An arginine on one strand of the target, a nuclear transport factor 2 family protein from Luteococcus, met the starting nanobody's CDR3 loop in two ways: it paired with a glutamate and hydrogen-bonded to the backbone of the glycines that followed. The structures and binding effects described here all came from computation, with nothing measured.

Target sequence: MTGLEQEGAGEQQELVELNRRIGEAESAADRDFFEALLCEQFVMQRPTGRLDDRAALLDGLATGAVRRTEQVKVQTFGERRAVVTCLVTKWQETEGGATGPGADAACFHNLRVFIRDGHAAPWRLLAWLNEPHPTR

Starting nanobody: QVKLQESGGGLVQPGESLTLSCAVSVRMDNIIVAGWYRQAPGKQREMVASISINGYTNYLDSVKGRFTVSRDNTKNTVKLQMNSLKPEDTAIYYCNALVEGGSDEDNYWGQGTQVTVSS

Modelled complex:
Amino acid sequence: MTGLEQEGAGEQQELVELNRRIGEAESAADRDFFEALLCEQFVMQRPTGRLDDRAALLDGLATGAVRRTEQVKVQTFGERRAVVTCLVTKWQETEGGATGPGADAACFHNLRVFIRDGHAAPWRLLAWLNEPHPTR
Amino acid sequence: QVKLQESGGGLVQPGESLTLSCAVSVRMDNIIVAGWYRQAPGKQREMVASISINGYTNYLDSVKGRFTVSRDNTKNTVKLQMNSLKPEDTAIYYCNALVEGGSDEDNYWGQGTQVTVSS
Repeated sequence: MTGLEQEGAGEQQELVELNRRIGEAESAADRDFFEALLCEQFVMQRPTGRLDDRAALLDGLATGAVRRTEQVKVQTFGERRAVVTCLVTKWQETEGGATGPGADAACFHNLRVFIRDGHAAPWRLLAWLNEPHPTR
Repeated sequence: QVKLQESGGGLVQPGESLTLSCAVSVRMDNIIVAGWYRQAPGKQREMVASISINGYTNYLDSVKGRFTVSRDNTKNTVKLQMNSLKPEDTAIYYCNALVEGGSDEDNYWGQGTQVTVSS
């Protein structure tokens, strides 16, 4: 008997979860995750304006920071393209008992461009713009 | 190693001015956001002023209009001009910089400089 797959209804949720997982994977320095996710032509613009390619991102992965992804907004363009924006707060968990970000946490606006070969294909990350956001 | 060194603190009377300077050991174009935090006895550390690489500034409400943060790319410093100082501004002031290294970003802190506004 057919298993029911939820087309379209879960597409937006899939991208929301993927974008939360990106922050977690960065914090874990999960190279395998990014090797699977990144397009060969991947480009990232850093807050300084520097353009990093796939190799630069993979080589720069490091543990030590905690990240929280919020305000994930997904816009799809047909079945093969999506733009996602989100806010990522980054901080160090330290001794002292406090959990979560302090007033000195780094906050970034993110814009990510995803592509895929078709409805059933996995999303791949083509481009990533990262920009500082004033901490409030 | 990224190093931040504050200077310019001291004891002043209400209404006077001070300029804090933060010398940084990295190129200014690698500093994504720089700023000043303060901590008074018995209080949590709070952001006072920040300035991004894009030139956007942010200020604590209670200092807005009195304090000005700036970047001096030629001298590799971040400055805080503090005018019309009040006893409530008494605190240790810390320089902070969010620095983009290779492929990661991290915050660095100075040791702090004391500002005391007597009554």

Residues are numbered sequentially along each chain, without an antibody numbering scheme. That arginine was the target's R50. Every mutation was made in the binder, on the running best, which at first was the starting nanobody.

The first trial combined I32E in CDR1 with D104Y in CDR3. I32 had rested against the target's P47 and P132, while the binder's D104 formed salt bridges with R67 and K90. Predicted affinity fell sharply. The variant could not be placed on the target with confidence. A carboxylate is a poor partner for proline rings, and tyrosine cannot form a salt bridge, but the two effects were not separated.

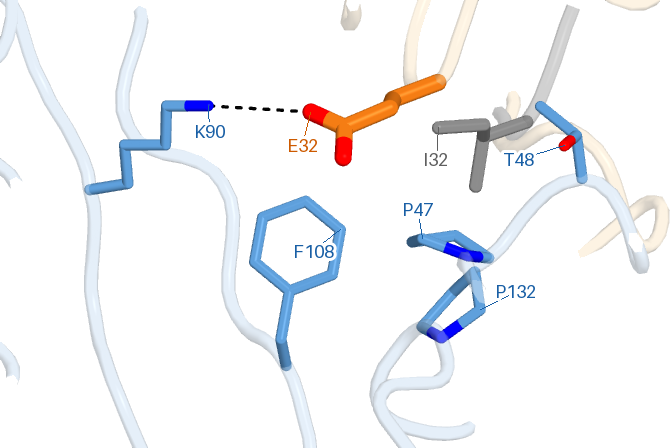
I32E near the target's P47 and P132, with the old side chain gray, the new one orange and target residues blue. Only one of the repeated predictions is pictured each time, with dashes for its possible hydrogen bonds; the text follows the consensus of the predictions, so the two can differ.

In the second trial, E100D and E105A altered both CDR3 glutamates. E100 had lain against the target's R46 and T48, hydrogen-bonded to T48 and paired with R50. E105 had formed salt bridges with R46 and K90 and touched F108. The variant was a poorer predicted binder, and no reliable pose emerged. Aspartate keeps the charge but shortens its reach, and alanine drops it altogether. Either could have loosened the hold on this basic patch.

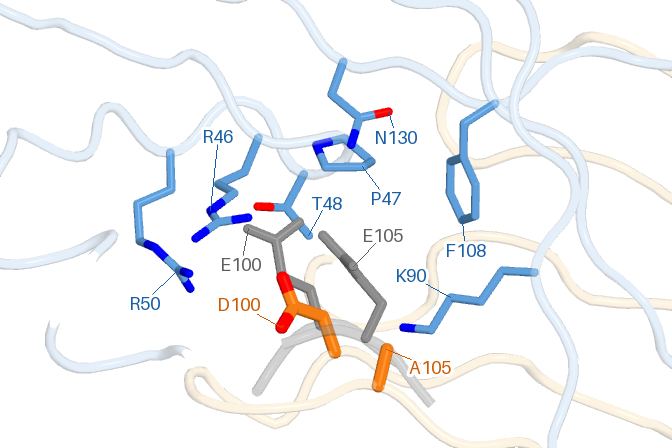
E100D and E105A among the target's R46, T48, R50, K90 and F108.

The third trial put leucines into CDR3 with E100L and S103L. E100 had its links to T48 and R50, and S103 had touched the target's G60 and hydrogen-bonded through the backbone to R46. Predicted affinity fell. The binding mode became uncertain. Leucine can reproduce neither the charge nor the side-chain hydrogen bonds of glutamate, a plausible cause, though added bulk at position 103 may also have mattered.

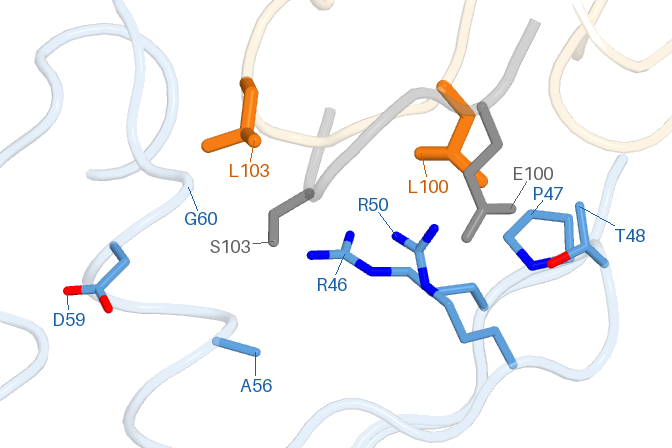
E100L and S103L with the target's R46, T48, R50 and G60.

The fourth trial made the single mutation N30H, at a CDR1 residue that only grazed the target's T48. Predicted affinity was essentially unchanged, and the running best stayed. Histidine grazed T48 just as asparagine had. Elsewhere, the binder's S52 met P132 and E100 lost its packing against R46. Position 30 probably lay too near the rim for this exchange to matter.

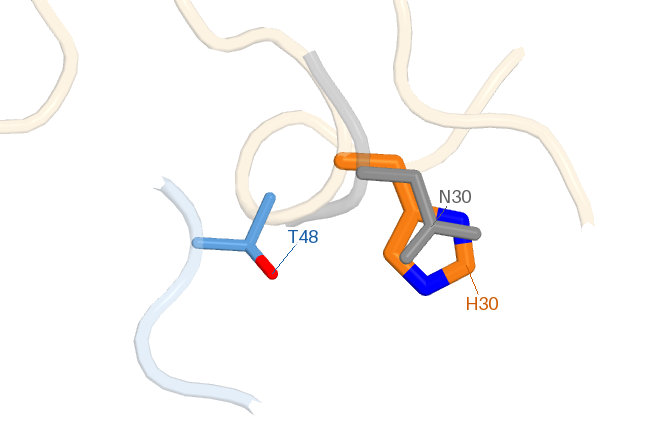
N30H beside the target's T48.

I53V and G102N made up the fifth trial. I53, in CDR2, had leaned on the target's T48, and G102 had made a backbone hydrogen bond to R50. The variant was neither a better nor a poorer predicted binder, and it was not kept. The shorter valine only brushed P47 and T48, while the binder's N58 gained contact with T135. Asparagine preserved the bond to R50, as a main-chain interaction can survive a change of side chain.

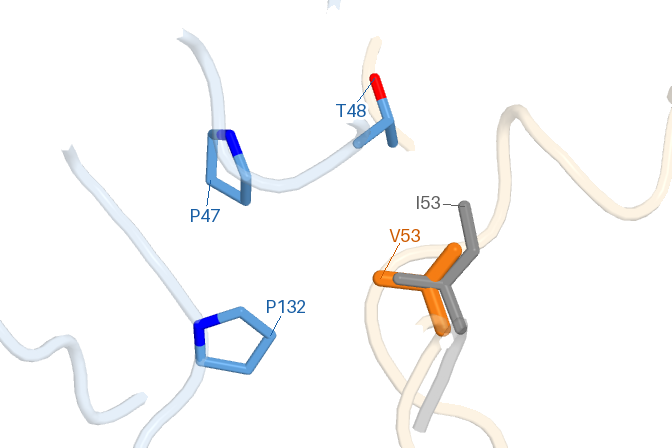
I53V with the target's P47, T48 and P132.

The sixth trial tested L98M, in a CDR3 residue seated against the target's A106 and F108. This mutation lowered predicted affinity and left the complex without a dependable pose. Both side chains are hydrophobic, but methionine is unbranched and more flexible. The compact shape of leucine may have suited this small nonpolar surface better.

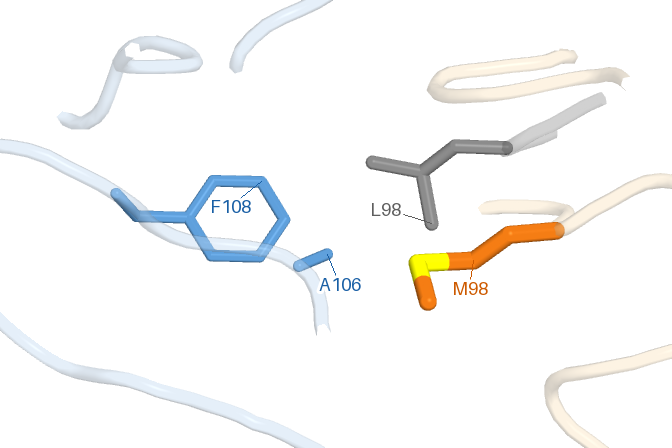
L98M next to the target's A106 and F108.

The seventh trial introduced V33R in CDR1, where valine had made no consistent contact with the target. Predicted affinity rose, and the variant became the running best. Arginine hydrogen-bonded to the backbone of the target's D104 and A105, and the binder's N58 settled against T135. The long side chain apparently carried hydrogen-bond donors to loop carbonyls that valine could neither reach nor bond with.

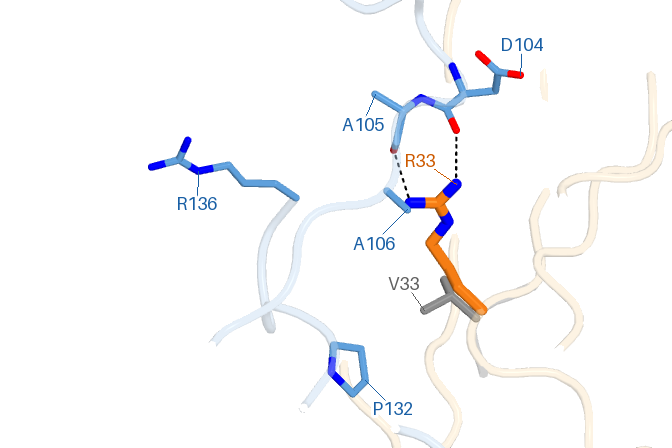
V33R with the target's D104, A105, A106 and P132.

With R33 in place, the eighth trial paired D29K in CDR1 with N54I in CDR2. D29 had skimmed the target's T48, and N54 had lightly touched E131 and P132. The result was a much poorer predicted binder, with no trustworthy placement on the target. Such faint contacts did not explain so large a loss. The charge reversal or the removal of asparagine might have disturbed the binder's own loops.

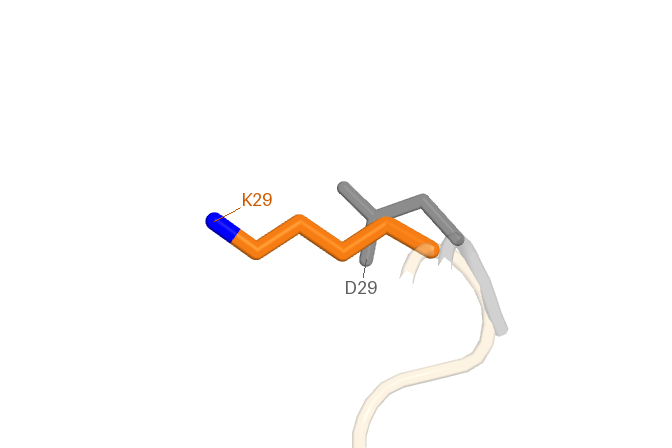
D29K, with no target residue close enough to be drawn.

The ninth trial joined S52L in CDR2 to G102P in CDR3. S52 had lacked a lasting contact, whereas G102 had its backbone bond to the target's R50. This variant was a better predicted binder, and both mutations passed into the running best. Leucine lay along the target's P132, H133 and P134. Proline, which has no amide hydrogen, gave up the bond and only brushed R50, and the binder's N58 lost its packing with T135. Covering the proline-rich stretch was a likely benefit, but a stiffer CDR3 could also have contributed.

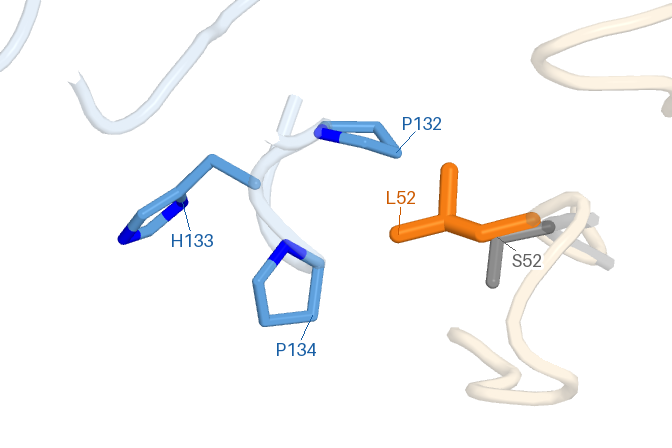
S52L alongside the target's P132, H133 and P134.

In the tenth trial, L98G and G101L exchanged residue types within CDR3. L98 had been in contact with the target's A106, and the backbone of G101 had bonded to R50. Predicted affinity dropped steeply. G98 made no stable contact, and L101 scarcely reached R50. The binder's I32 shifted from P132 to F108, I53 met P132, and R33 lost its bonds to the target's D104 and A105. An emptied space at 98, a turn strained at 101, or both may have displaced the interface.

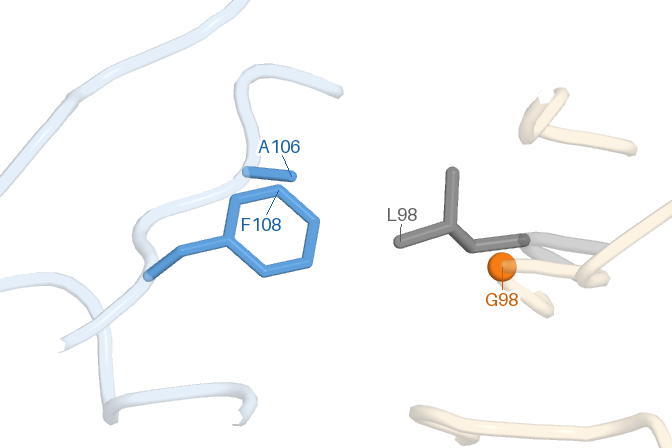
L98G near the target's A106 and F108.

The eleventh trial changed CDR2 through Y56P and N58D. Y56 had rested on the target's P134, and N58 was only loosely in touch with P134, T135 and R136. Predicted affinity held about level, so neither mutation was adopted from this trial. D58 lay against R136 and formed a salt bridge with it, and the binder's N54 bonded to the backbone of P132, but P56 hardly met P134. A new ion pair may have offset the loss of aromatic packing.

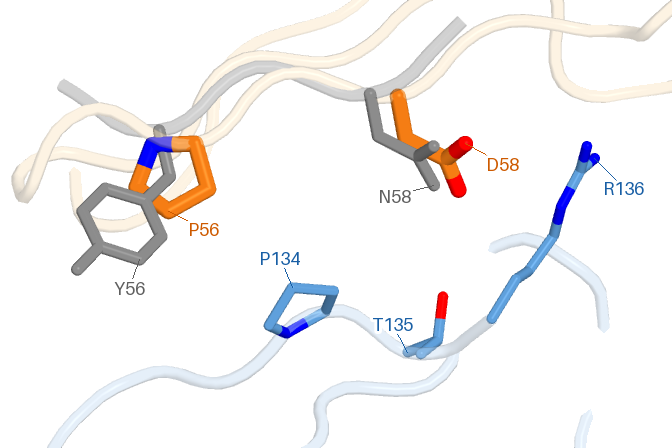
N58D and Y56P with the target's P134, T135 and R136.

The twelfth trial took N58D together with D104G. N58 again started from its light contacts around the target's R136, and the binder's D104 from a salt bridge with K90. Predicted affinity rose, making this double mutant the running best. D58 paired with R136 once more, while G104 had no persistent partner. The binder's S103 lost its packing with G60, and N107 its packing with the target's D104. The new salt bridge offered the simplest explanation, although glycine might also have relaxed CDR3, and neither mutation was tested alone.

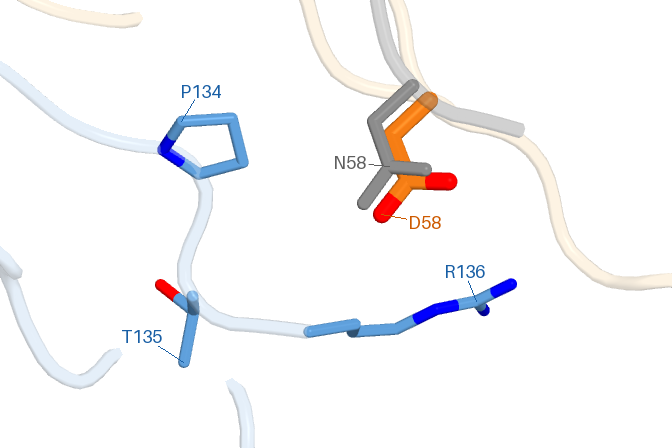
N58D beside the target's P134, T135 and R136.

N54M and Y56D followed in the thirteenth trial. In the running best, N54 sat at the edge of the target's E131 and P132, and Y56 covered P134. The pair gave a far poorer predicted binder. Neither new residue held a contact, and L52 lost H133, though N107 regained its packing against the target's D104. Lost cover over P134 was probably not the whole cause, since the Y56P variant had also given up most of it. An acid near the target's prolines and E131, or the loss of N54, may have added to the cost.

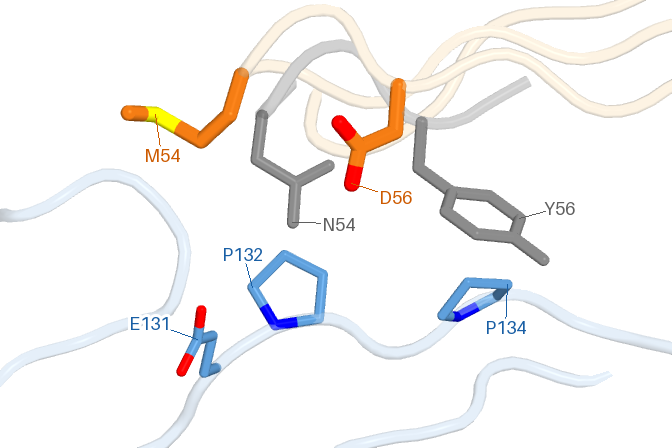
Y56D and N54M with the target's E131, P132 and P134.

The fourteenth trial returned to CDR3 with S103D and N107R. S103 had been in slight contact with the target's G60 and A62, and N107 had hydrogen-bonded to the backbone of the target's D104. Predicted affinity went down. D103 hovered near D59, G60 and A62. R107 kept the backbone bond and added packing there, but R33 left the target's D104 and A105 for H133, P134 and T135, and the binder's Y37 lost contact with A103. The new arginine may have crowded out R33, and D103 may have been repelled by the target's D59.

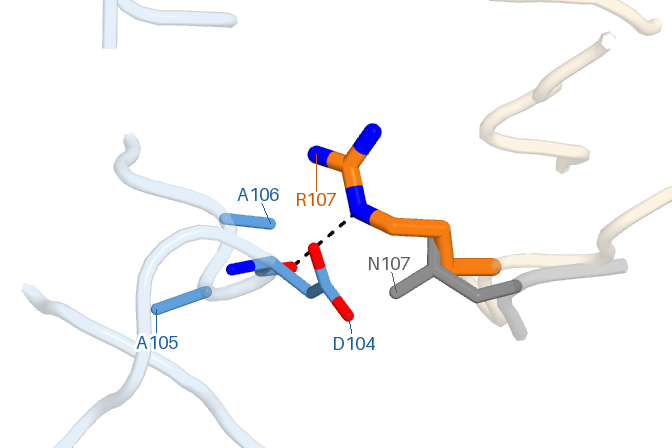
N107R with the target's D104, A105 and A106.

In the fifteenth trial, N54D and D58I moved an acidic group along CDR2. N54 had bordered the target's E131 and P132, and D58 had been paired with R136. The variant proved a poorer predicted binder. I58 found P134 but could not keep the salt bridge, and D54 made no regular contact. L52 again lost H133, and N107 packed against the target's D104. The broken ion pair was a likely cause, perhaps compounded by placing an acid near E131.

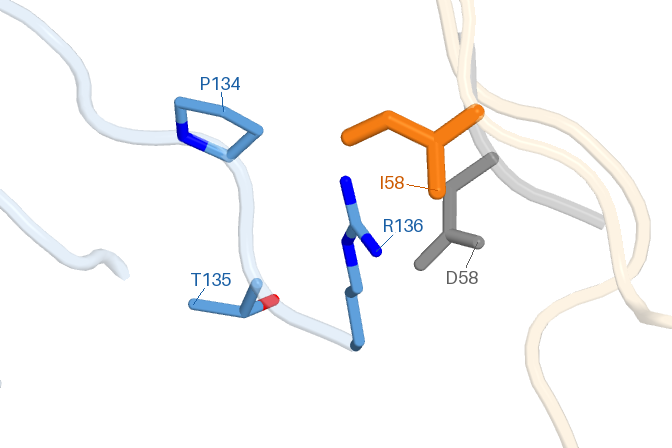
D58I near the target's P134, T135 and R136.

The sixteenth trial combined R33L with E100S. R33 had bonded to the backbone of the target's D104 and A105, and E100 had engaged R46, T48 and R50. Predicted affinity fell by a wide margin, and no convincing pose remained. Leucine has no side-chain donors, and serine is short and uncharged, so the binder probably lost polar anchors on separate parts of the site at once.

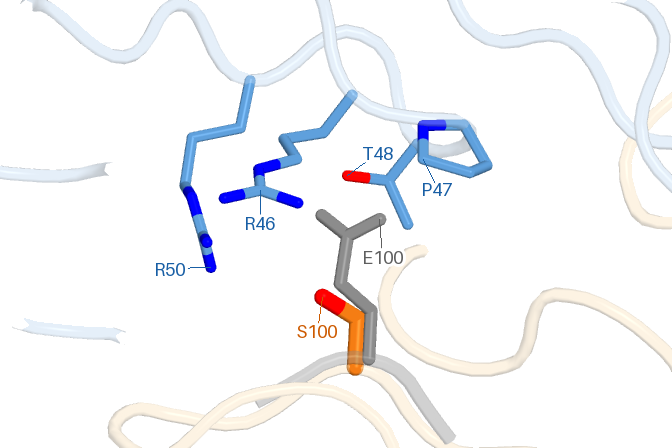
E100S laid onto the earlier design's pose, with the target's R46, P47, T48 and R50.

The best design overall came from the twelfth trial and carried V33R, S52L, N58D, G102P and D104G. It was a far better predicted binder than the starting nanobody, and its interface was modelled with confidence.

Final nanobody: QVKLQESGGGLVQPGESLTLSCAVSVRMDNIIRAGWYRQAPGKQREMVASILINGYTDYLDSVKGRFTVSRDNTKNTVKLQMNSLKPEDTAIYYCNALVEGPSGEDNYWGQGTQVTVSS

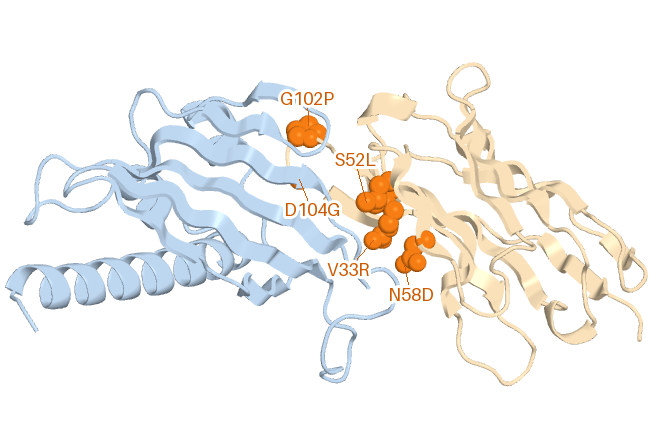
The whole final complex, with the target pale blue, the binder pale orange and side chains that differ from the start as orange spheres.

On this target, the predictions favored acids facing the basic residues: the binder's E100 at R50 and T48, E105 at K90, and D58 at R136, which the framework's D61 also paired with despite the like charge of K64 nearby. They favored a long hydrogen-bond donor at position 33 for the target's D104–A105 backbone, the only gain traced to a single mutation, with Y37, N107 and W109 supporting the same loop. Nonpolar surfaces were best met by the binder's I32 at P47 and P132, L52 and Y56 along P132–P134, and L98 at A106, while G101 supplied a backbone bond to R50.

The predictions left room for change at binder positions 30, 53, 102 and 104. They disfavored methionine at 98 and, with the caution due to paired mutations, shortening or neutralizing E100, removing R33 or L98, replacing N54, adding bulk at 101, setting a second arginine at 107, and putting acids against the target's prolines.